The surface this nanobody covers on its target, a GNAT family acetyltransferase from Actinomycetaceae, spans helices, strands and loops, mixing hydrophobic side chains with charged groups and accessible backbone.

Target sequence: MAIKIVNEASKVVVDGMNRLLPQLSSSATSMSEEDVARFLEQPSTTLFVYTPDDDPDNILGMLTLVVFEIPTGIRAWVEDVVVAEETRGQGAGRQLVDASVEYAHKIGAKTVDLTSRPTREAANRLYRRTGFEQRETNVYRYNC

Starting nanobody: EVQLVESGGGLVQAGGSLRLSCVASGITFSNYFMAWYRQPPGNERDWVATIGSGLRATADSVKGRFTVSRDNAKNTLYLQMNSLEPEDTATYYCWDPRDDIWGQGTLVTVSS

Folding the sequences together gives this model.
Amino acid sequence: MAIKIVNEASKVVVDGMNRLLPQLSSSATSMSEEDVARFLEQPSTTLFVYTPDDDPDNILGMLTLVVFEIPTGIRAWVEDVVVAEETRGQGAGRQLVDASVEYAHKIGAKTVDLTSRPTREAANRLYRRTGFEQRETNVYRYNC
Amino acid sequence: EVQLVESGGGLVQAGGSLRLSCVASGITFSNYFMAWYRQPPGNERDWVATIGSGLRATADSVKGRFTVSRDNAKNTLYLQMNSLEPEDTATYYCWDPRDDIWGQGTLVTVSS
């Protein structure tokens, strides 16, 4: 099992992402190779993938980390964490989260944040096990 | 192949200044994050400073004394170190987070 950062689009990456995207959102649309290339070229965005050691082209999980600067420091957010159904219970989610937090820490981010619906029990257990603390705060959304 | 080469280290008296350089080859700098770390003798590597496209962040231990900057045209990262203290003695490394590439380091020794 290996965690890797993806720096370039390829058919392997595009196919792997498109296999996982429907688990994140029922309204997710497929990404073209051009879409993936633009996504990967963003300086603030880092894509982590989970692959078997003996099959590195088999993307079984992914995580997007956003690292950005604001006047109060470097901040990081975990987005779009997904693990293939056939791989659940094998520690892939923990490895993805741990790698992303280590990366953010090494860049000098003061905190790593995420949001998770209360009904996502397995995800919430994962975040607590990896060291996240639930905060008492409000999250507001404006629909454009 | 990506390489990072640090320079500018040396022996300096407490209160003095040094400017470290890190020249990158094999890539073109962009808005990528770049970082400085240091490893005091017998200790782990500690984060010193990070520079991105807009703002800079520095470790509390060196805030106000060290400044990270970059010259993208020269593919060079800088660390200006002022008001040096003996506790700043370390090997200083630059780091490319996206490629996970480290330089070989440059030794800074601050004498009391």

Residues are numbered sequentially along each chain, not by an antibody scheme, and every substitution is in the binder. All structures and binding effects here are computed, not measured in a laboratory.

What happens when the starting design takes Thr50→Arg in CDR2 and Asp100→Tyr in CDR3?

Prediction: The pair is computed to be strongly unfavorable. Thr50 rests against target Ile74 and Ile107 and hydrogen-bonds to the latter's backbone, while Asp100 only grazes target Lys106. The variant cannot be placed reliably, but a long, charged arginine plausibly suits those isoleucines poorly.

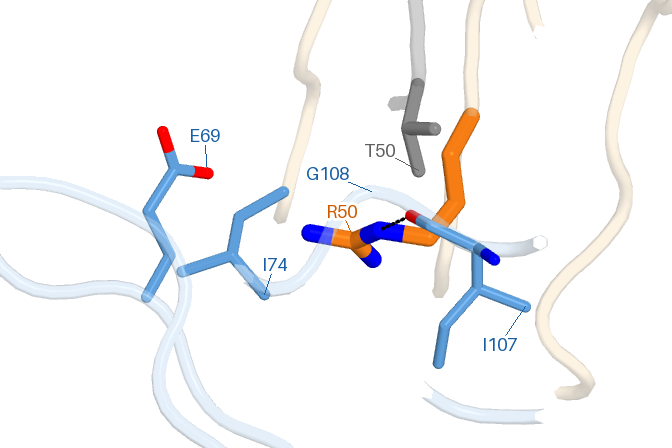
Thr50→Arg, with the old side chain gray, the new one orange, and target Glu69, Ile74, Ile107 and Gly108 blue. Dashes in these pictures mark polar contacts in a single prediction; the text goes by what most predictions agree on, which may be fewer bonds.

How does the start fare with Gly52→Ser in CDR2 and Arg98→Pro in CDR3?

Prediction: It is predicted to bind more weakly, with no dependable pose. Originally, Gly52's backbone hydrogen-bonds to target Glu69, and Arg98 to target Asn7 and the Leu40 backbone. Proline cannot donate hydrogen bonds, which may contribute.

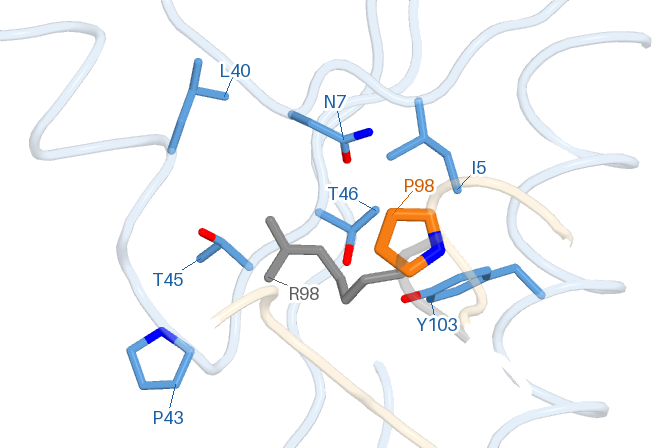
Arg98→Pro near target Asn7, Leu40 and Thr45.

What about Asn31→Asp in CDR1 with Pro97→Tyr in CDR3?

Prediction: Weaker binding is expected. Asn31 lies against target Pro43, and Pro97 against target Tyr103 and Ile107. Tyrosine might crowd that helix, though the new arrangement is too uncertain to tell.

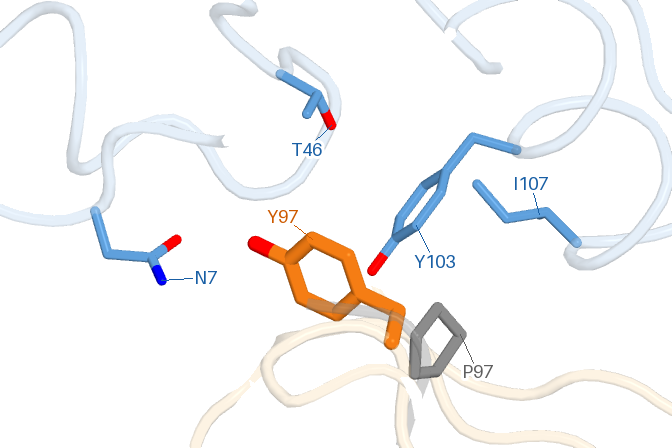
Pro97→Tyr beside target Tyr103 and Ile107.

What do Ile51→Met and Gly54→Ser do in CDR2?

Prediction: Computed binding is about the same, so the start is kept. Both original residues merely brush target Glu69; Ser54 does likewise, and Met51 makes no lasting contact. Binder Leu55 loses its contact with target Pro71 at little apparent cost.

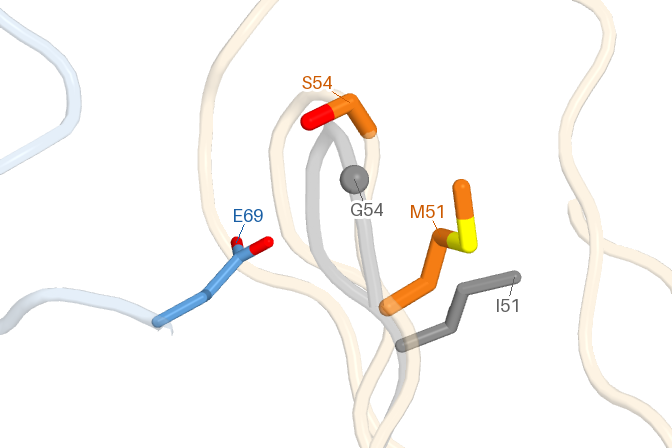
Ile51→Met and Gly54→Ser with target Glu69.

How does CDR3 respond to Pro97→Ile with Arg98→Ala?

Prediction: This design is predicted to bind much more weakly. No trustworthy pose emerges, but losing proline's rigid ring beside target Tyr103 and arginine's hydrogen-bonding side chain could loosen the loop.

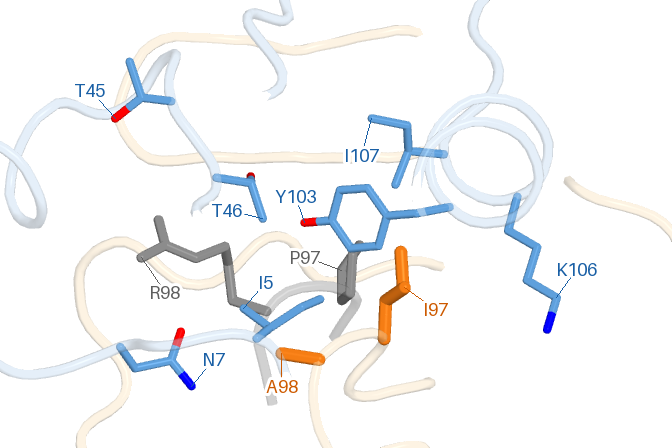
Pro97→Ile and Arg98→Ala near target Asn7, Tyr103 and Ile107.

And if that loop instead takes Trp95→Asp and Pro97→Thr?

Prediction: The change is computed to be unfavorable, and its contacts are uncertain. Trp95 covers target Lys106 and Ile107, next to where Pro97 sits, so these small polar replacements probably give up hydrophobic packing.

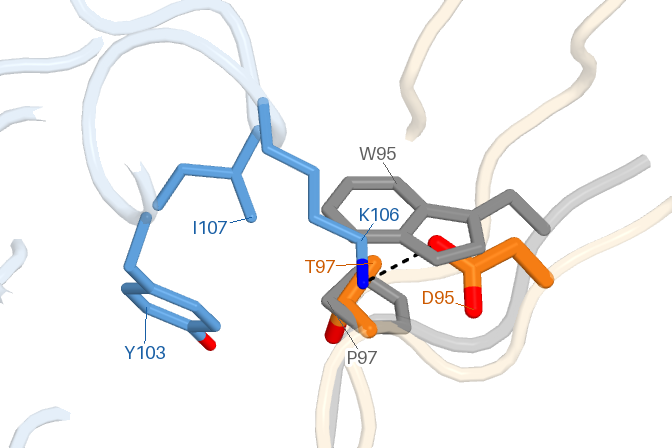
Trp95→Asp and Pro97→Thr facing target Tyr103, Lys106 and Ile107.

What follows from Gly54→Val and Leu55→Ile in CDR2?

Prediction: The nanobody is predicted to bind much more tightly, and this becomes the best design so far. Val54 gains a backbone hydrogen bond to target Glu69. Ile55 keeps its own and still meets target Glu69 and Ile70, trading Pro71 for Gly73. Elsewhere, binder Tyr32 gains a bond to the target's Glu41 backbone, and binder Arg98 adds contact with target Asn7. Beta-branched side chains restrict the backbone and may steady the loop, though neither substitution is tested alone.

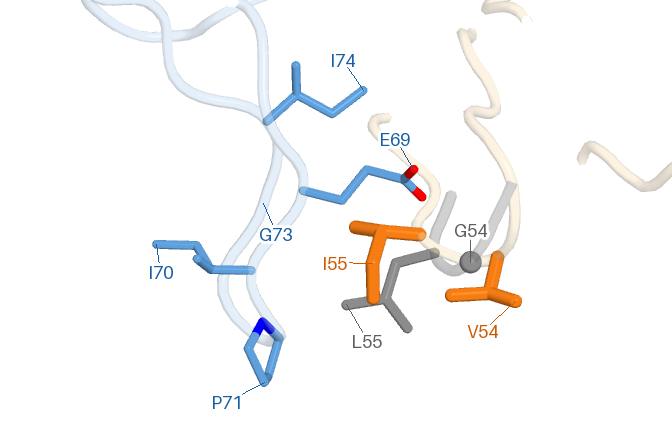
Gly54→Val and Leu55→Ile near target Glu69, Ile70, Pro71 and Gly73.

With Val54 and Ile55 carried forward, what do Asn31→Gly in CDR1 and Asp99→Arg in CDR3 do?

Prediction: They are computed to be favorable, giving a new best design so far. Gly31 relinquishes most contact with target Pro43, and position 99 still only skims target Asn7. The benefit may be indirect: binder Arg98 rearranges around target Asn7 and gains hydrogen bonds to the Gln42 and Thr45 backbones, although binder Ala57 leaves target Ile74.

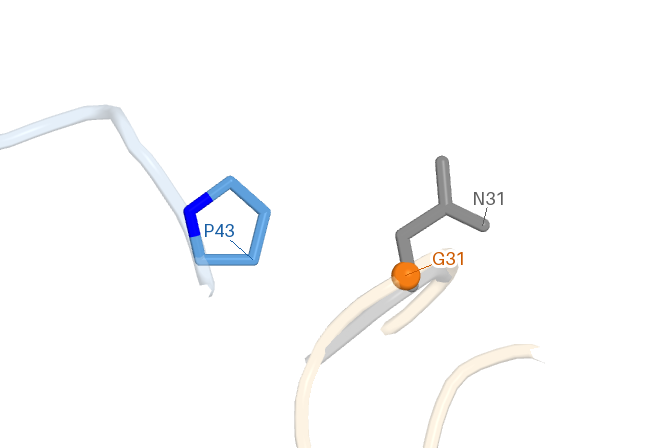
Asn31→Gly beside target Pro43.

Building on all four retained substitutions, how do Phe33→Tyr in CDR1 and Arg98→Lys fare?

Prediction: Modelled binding is essentially unchanged, and neither is adopted. Tyr33 preserves packing against target Val67, Glu69 and Ile74 and adds bonds to the Val67 and Phe68 backbones. Lys98, also long and positive, reaches the target backbone at Leu40, Gln42 and Thr45 as arginine does.

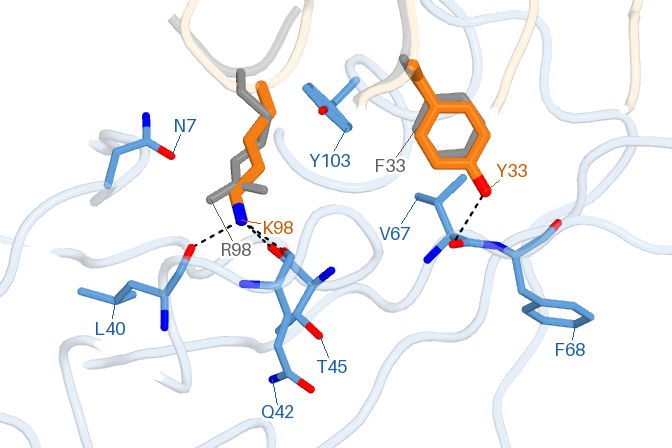
Phe33→Tyr and Arg98→Lys with target Leu40, Gln42, Thr45, Val67 and Phe68.

What if Arg98→Lys comes with Ser53→Pro in CDR2?

Prediction: Much weaker binding is predicted. Ser53 hydrogen-bonds to target Glu69 through both backbone and hydroxyl, whereas proline has neither donor and hardly reaches it. Binder Ile55 also leaves target Ile70. Since Lys98 keeps most of arginine's bonds, proline is the likelier cause.

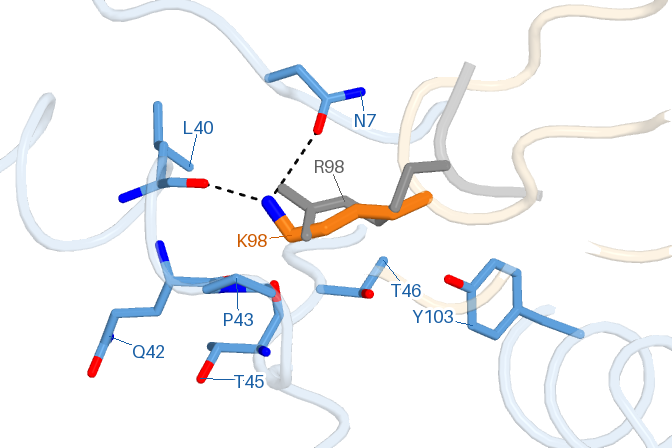
Arg98→Lys among target Asn7, Leu40, Gln42 and Thr45.

How does Ser53→Pro behave alongside Phe33→Tyr?

Prediction: The combination is computed to be highly unfavorable. Serine's bonds to target Glu69 vanish again. Tyr33 bonds to that glutamate but loses target Ile74, and apparently cannot compensate.

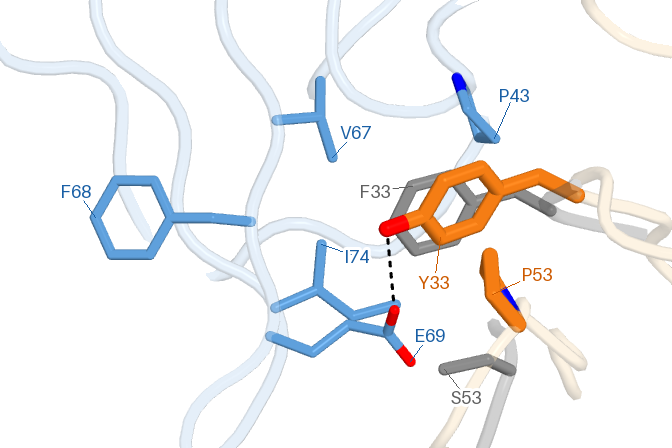
Phe33→Tyr and Ser53→Pro near target Pro43, Val67 and Glu69.

What results from pairing Phe33→Tyr with Gly52→Lys?

Prediction: Binding is expected to be far weaker, and the binder has no reliable placement. Gly52 scarcely contacts target Glu69, so its value may lie in its small size or backbone freedom, which lysine lacks.

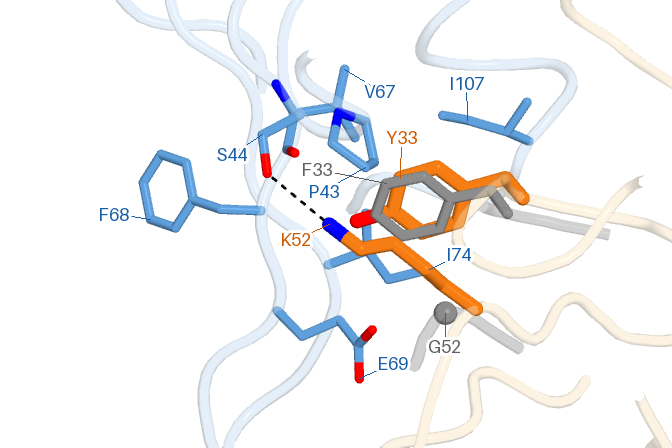
Phe33→Tyr and Gly52→Lys with target Val67, Glu69 and Ile74.

Where do Tyr32→Lys in CDR1 and Arg98→Lys lead?

Prediction: The pair is computed to be roughly neutral and is not kept. Lys32 loses tyrosine's bond to the target's Glu41 backbone and most contact with Pro43, while Lys98 maintains the bonds to the target's Leu40, Gln42 and Thr45 backbones. Tyr32 seems dispensable in this setting.

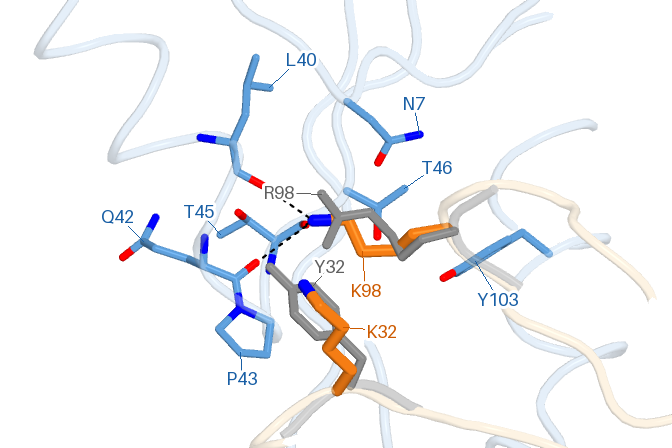
Tyr32→Lys and Arg98→Lys near target Leu40, Gln42, Pro43 and Thr45.

What is the effect of Ser53→Lys with Pro97→Asn?

Prediction: This design is predicted to bind much more weakly. Lys53 holds target Glu69 by its backbone alone, and Asn97 exchanges hydrophobic packing for hydrogen bonds to target Tyr103. Binder Arg98 loses bonds too, and a new salt bridge from binder Asp100 to target Lys106 appears insufficient to offset all this.

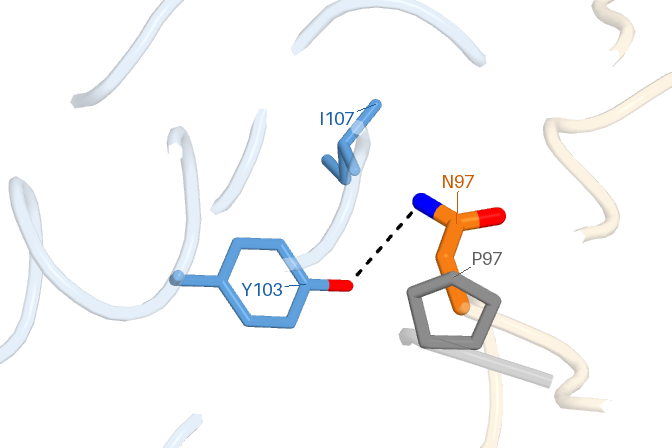
Pro97→Asn beside target Tyr103 and Ile107.

How does CDR2 respond to Gly52→Ser and Val54→Leu?

Prediction: The computed effect is strongly unfavorable. Ser52 finds no stable partner, and Leu54 loses the backbone bond to target Glu69. Binder Thr50 and Ile55 slip off target Ile74 and Ile70 respectively, suggesting a shifted loop.

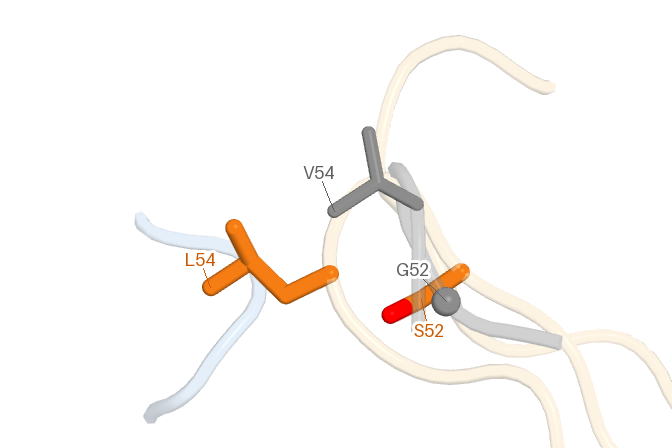
Gly52→Ser and Val54→Leu, with the earlier binder superimposed on the new pose.

What happens when Tyr32→Lys and Phe33→Tyr come together?

Prediction: Far weaker binding is predicted, although each was tolerated alongside Arg98→Lys. Lys32 gives up the target's Glu41 bond and Pro43 packing, Tyr33 adds bonds to target Val67 and Glu69, and binder Arg98 leaves target Thr46. These contacts do not readily explain so large a drop.

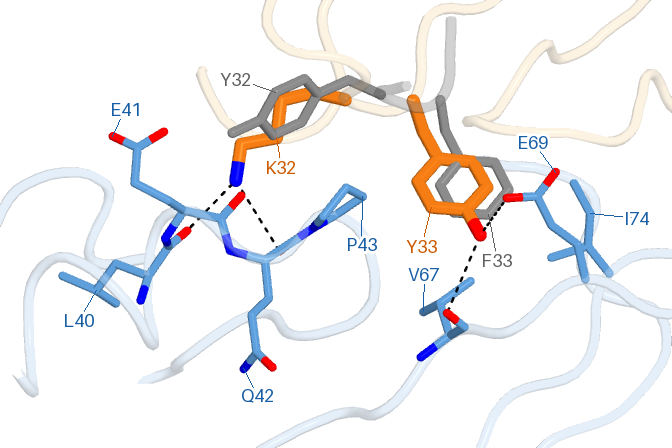
Tyr32→Lys and Phe33→Tyr near target Glu41, Pro43, Val67 and Glu69.

What do Gly31→Ala and Pro97→Leu bring?

Prediction: They are computed to be very unfavorable. Ala31 settles against target Pro43, and Leu97 still meets target Tyr103 and Ile107. Binder Tyr32 loses its bond to target Glu41, and binder Arg98 its contact with target Thr46, but a neutral design lost both too. Altered loop shape is a possible cause.

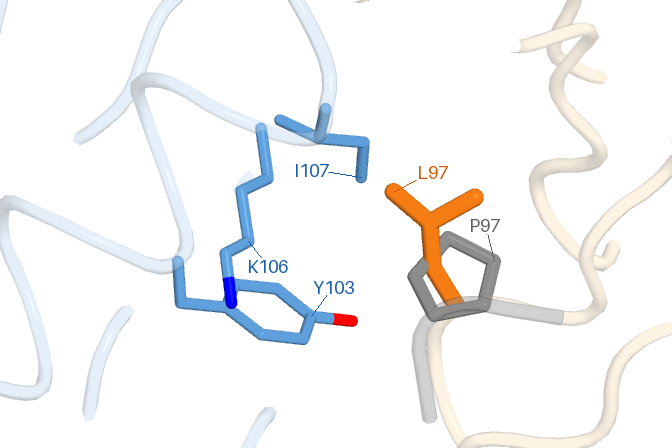
Pro97→Leu facing target Tyr103, Lys106 and Ile107.

How do Phe33→Trp and Pro97→Glu compare with the best design so far?

Prediction: The variant is predicted to bind more weakly. Trp33 extends its packing to target Phe68 and Ile107, and Glu97 keeps proline's partners while bonding to target Tyr103. However, binder Arg98 loses its bonds to target Asn7, and placing a charge on a hydrophobic patch may be costly.

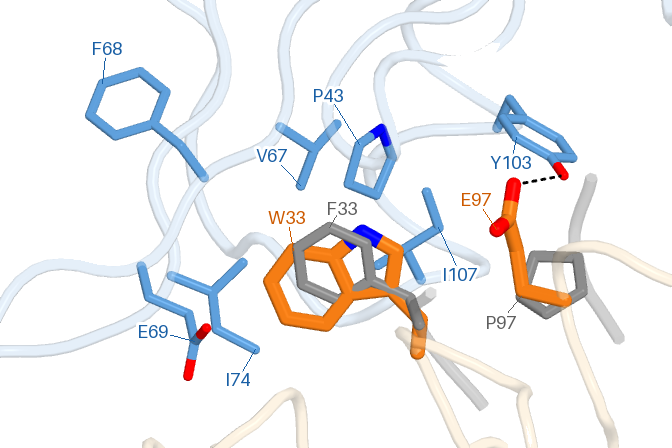
Phe33→Trp and Pro97→Glu with target Phe68, Ile74, Tyr103 and Ile107.

The best design overall carries Asn31→Gly, Gly54→Val, Leu55→Ile and Asp99→Arg. It is predicted to bind much more tightly than the start, with moderate confidence in its modelled interface.

Final sequence: EVQLVESGGGLVQAGGSLRLSCVASGITFSGYFMAWYRQPPGNERDWVATIGSVIRATADSVKGRFTVSRDNAKNTLYLQMNSLEPEDTATYYCWDPRRDIWGQGTLVTVSS

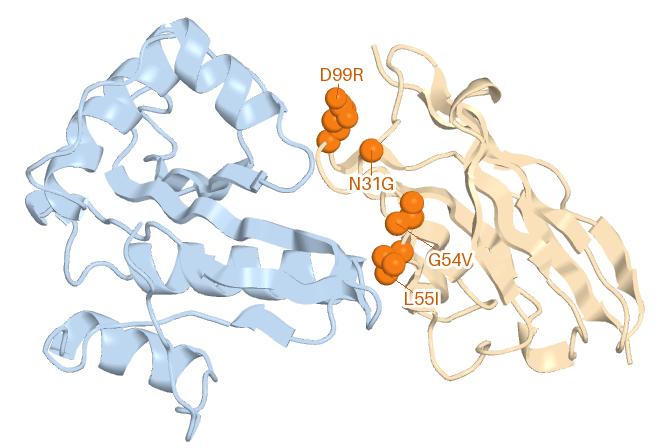
The final complex, with the target pale blue, the binder pale orange and the substituted side chains as orange spheres.

Against this target, the predictions favor a CDR2 that surrounds target Glu69 with hydrogen bonds, from the Ser53 hydroxyl and the backbones of Ser53 and beta-branched Val54 and Ile55. They favor a long, positive residue at binder position 98, arginine or apparently lysine, to reach the target backbone at Leu40, Gln42 and Thr45. Packing comes from the binder's aromatic Phe33 and Trp95 and compact Thr50 and Pro97, which cover target Val67, Ile74, Tyr103 and Ile107, supported by framework Tyr37 and Trp47. Binder Gly31 and Arg99 are favored as a pair despite little direct contact.

The substitutions to avoid, judging only from paired changes, are proline at binder position 53, larger residues at 50 or 52, a short side chain at 95 or 98, and replacement of Pro97, which always accompanies weaker predicted binding. Added contacts alone do not ensure a predicted gain; preserving the shape of these loops appears to matter more.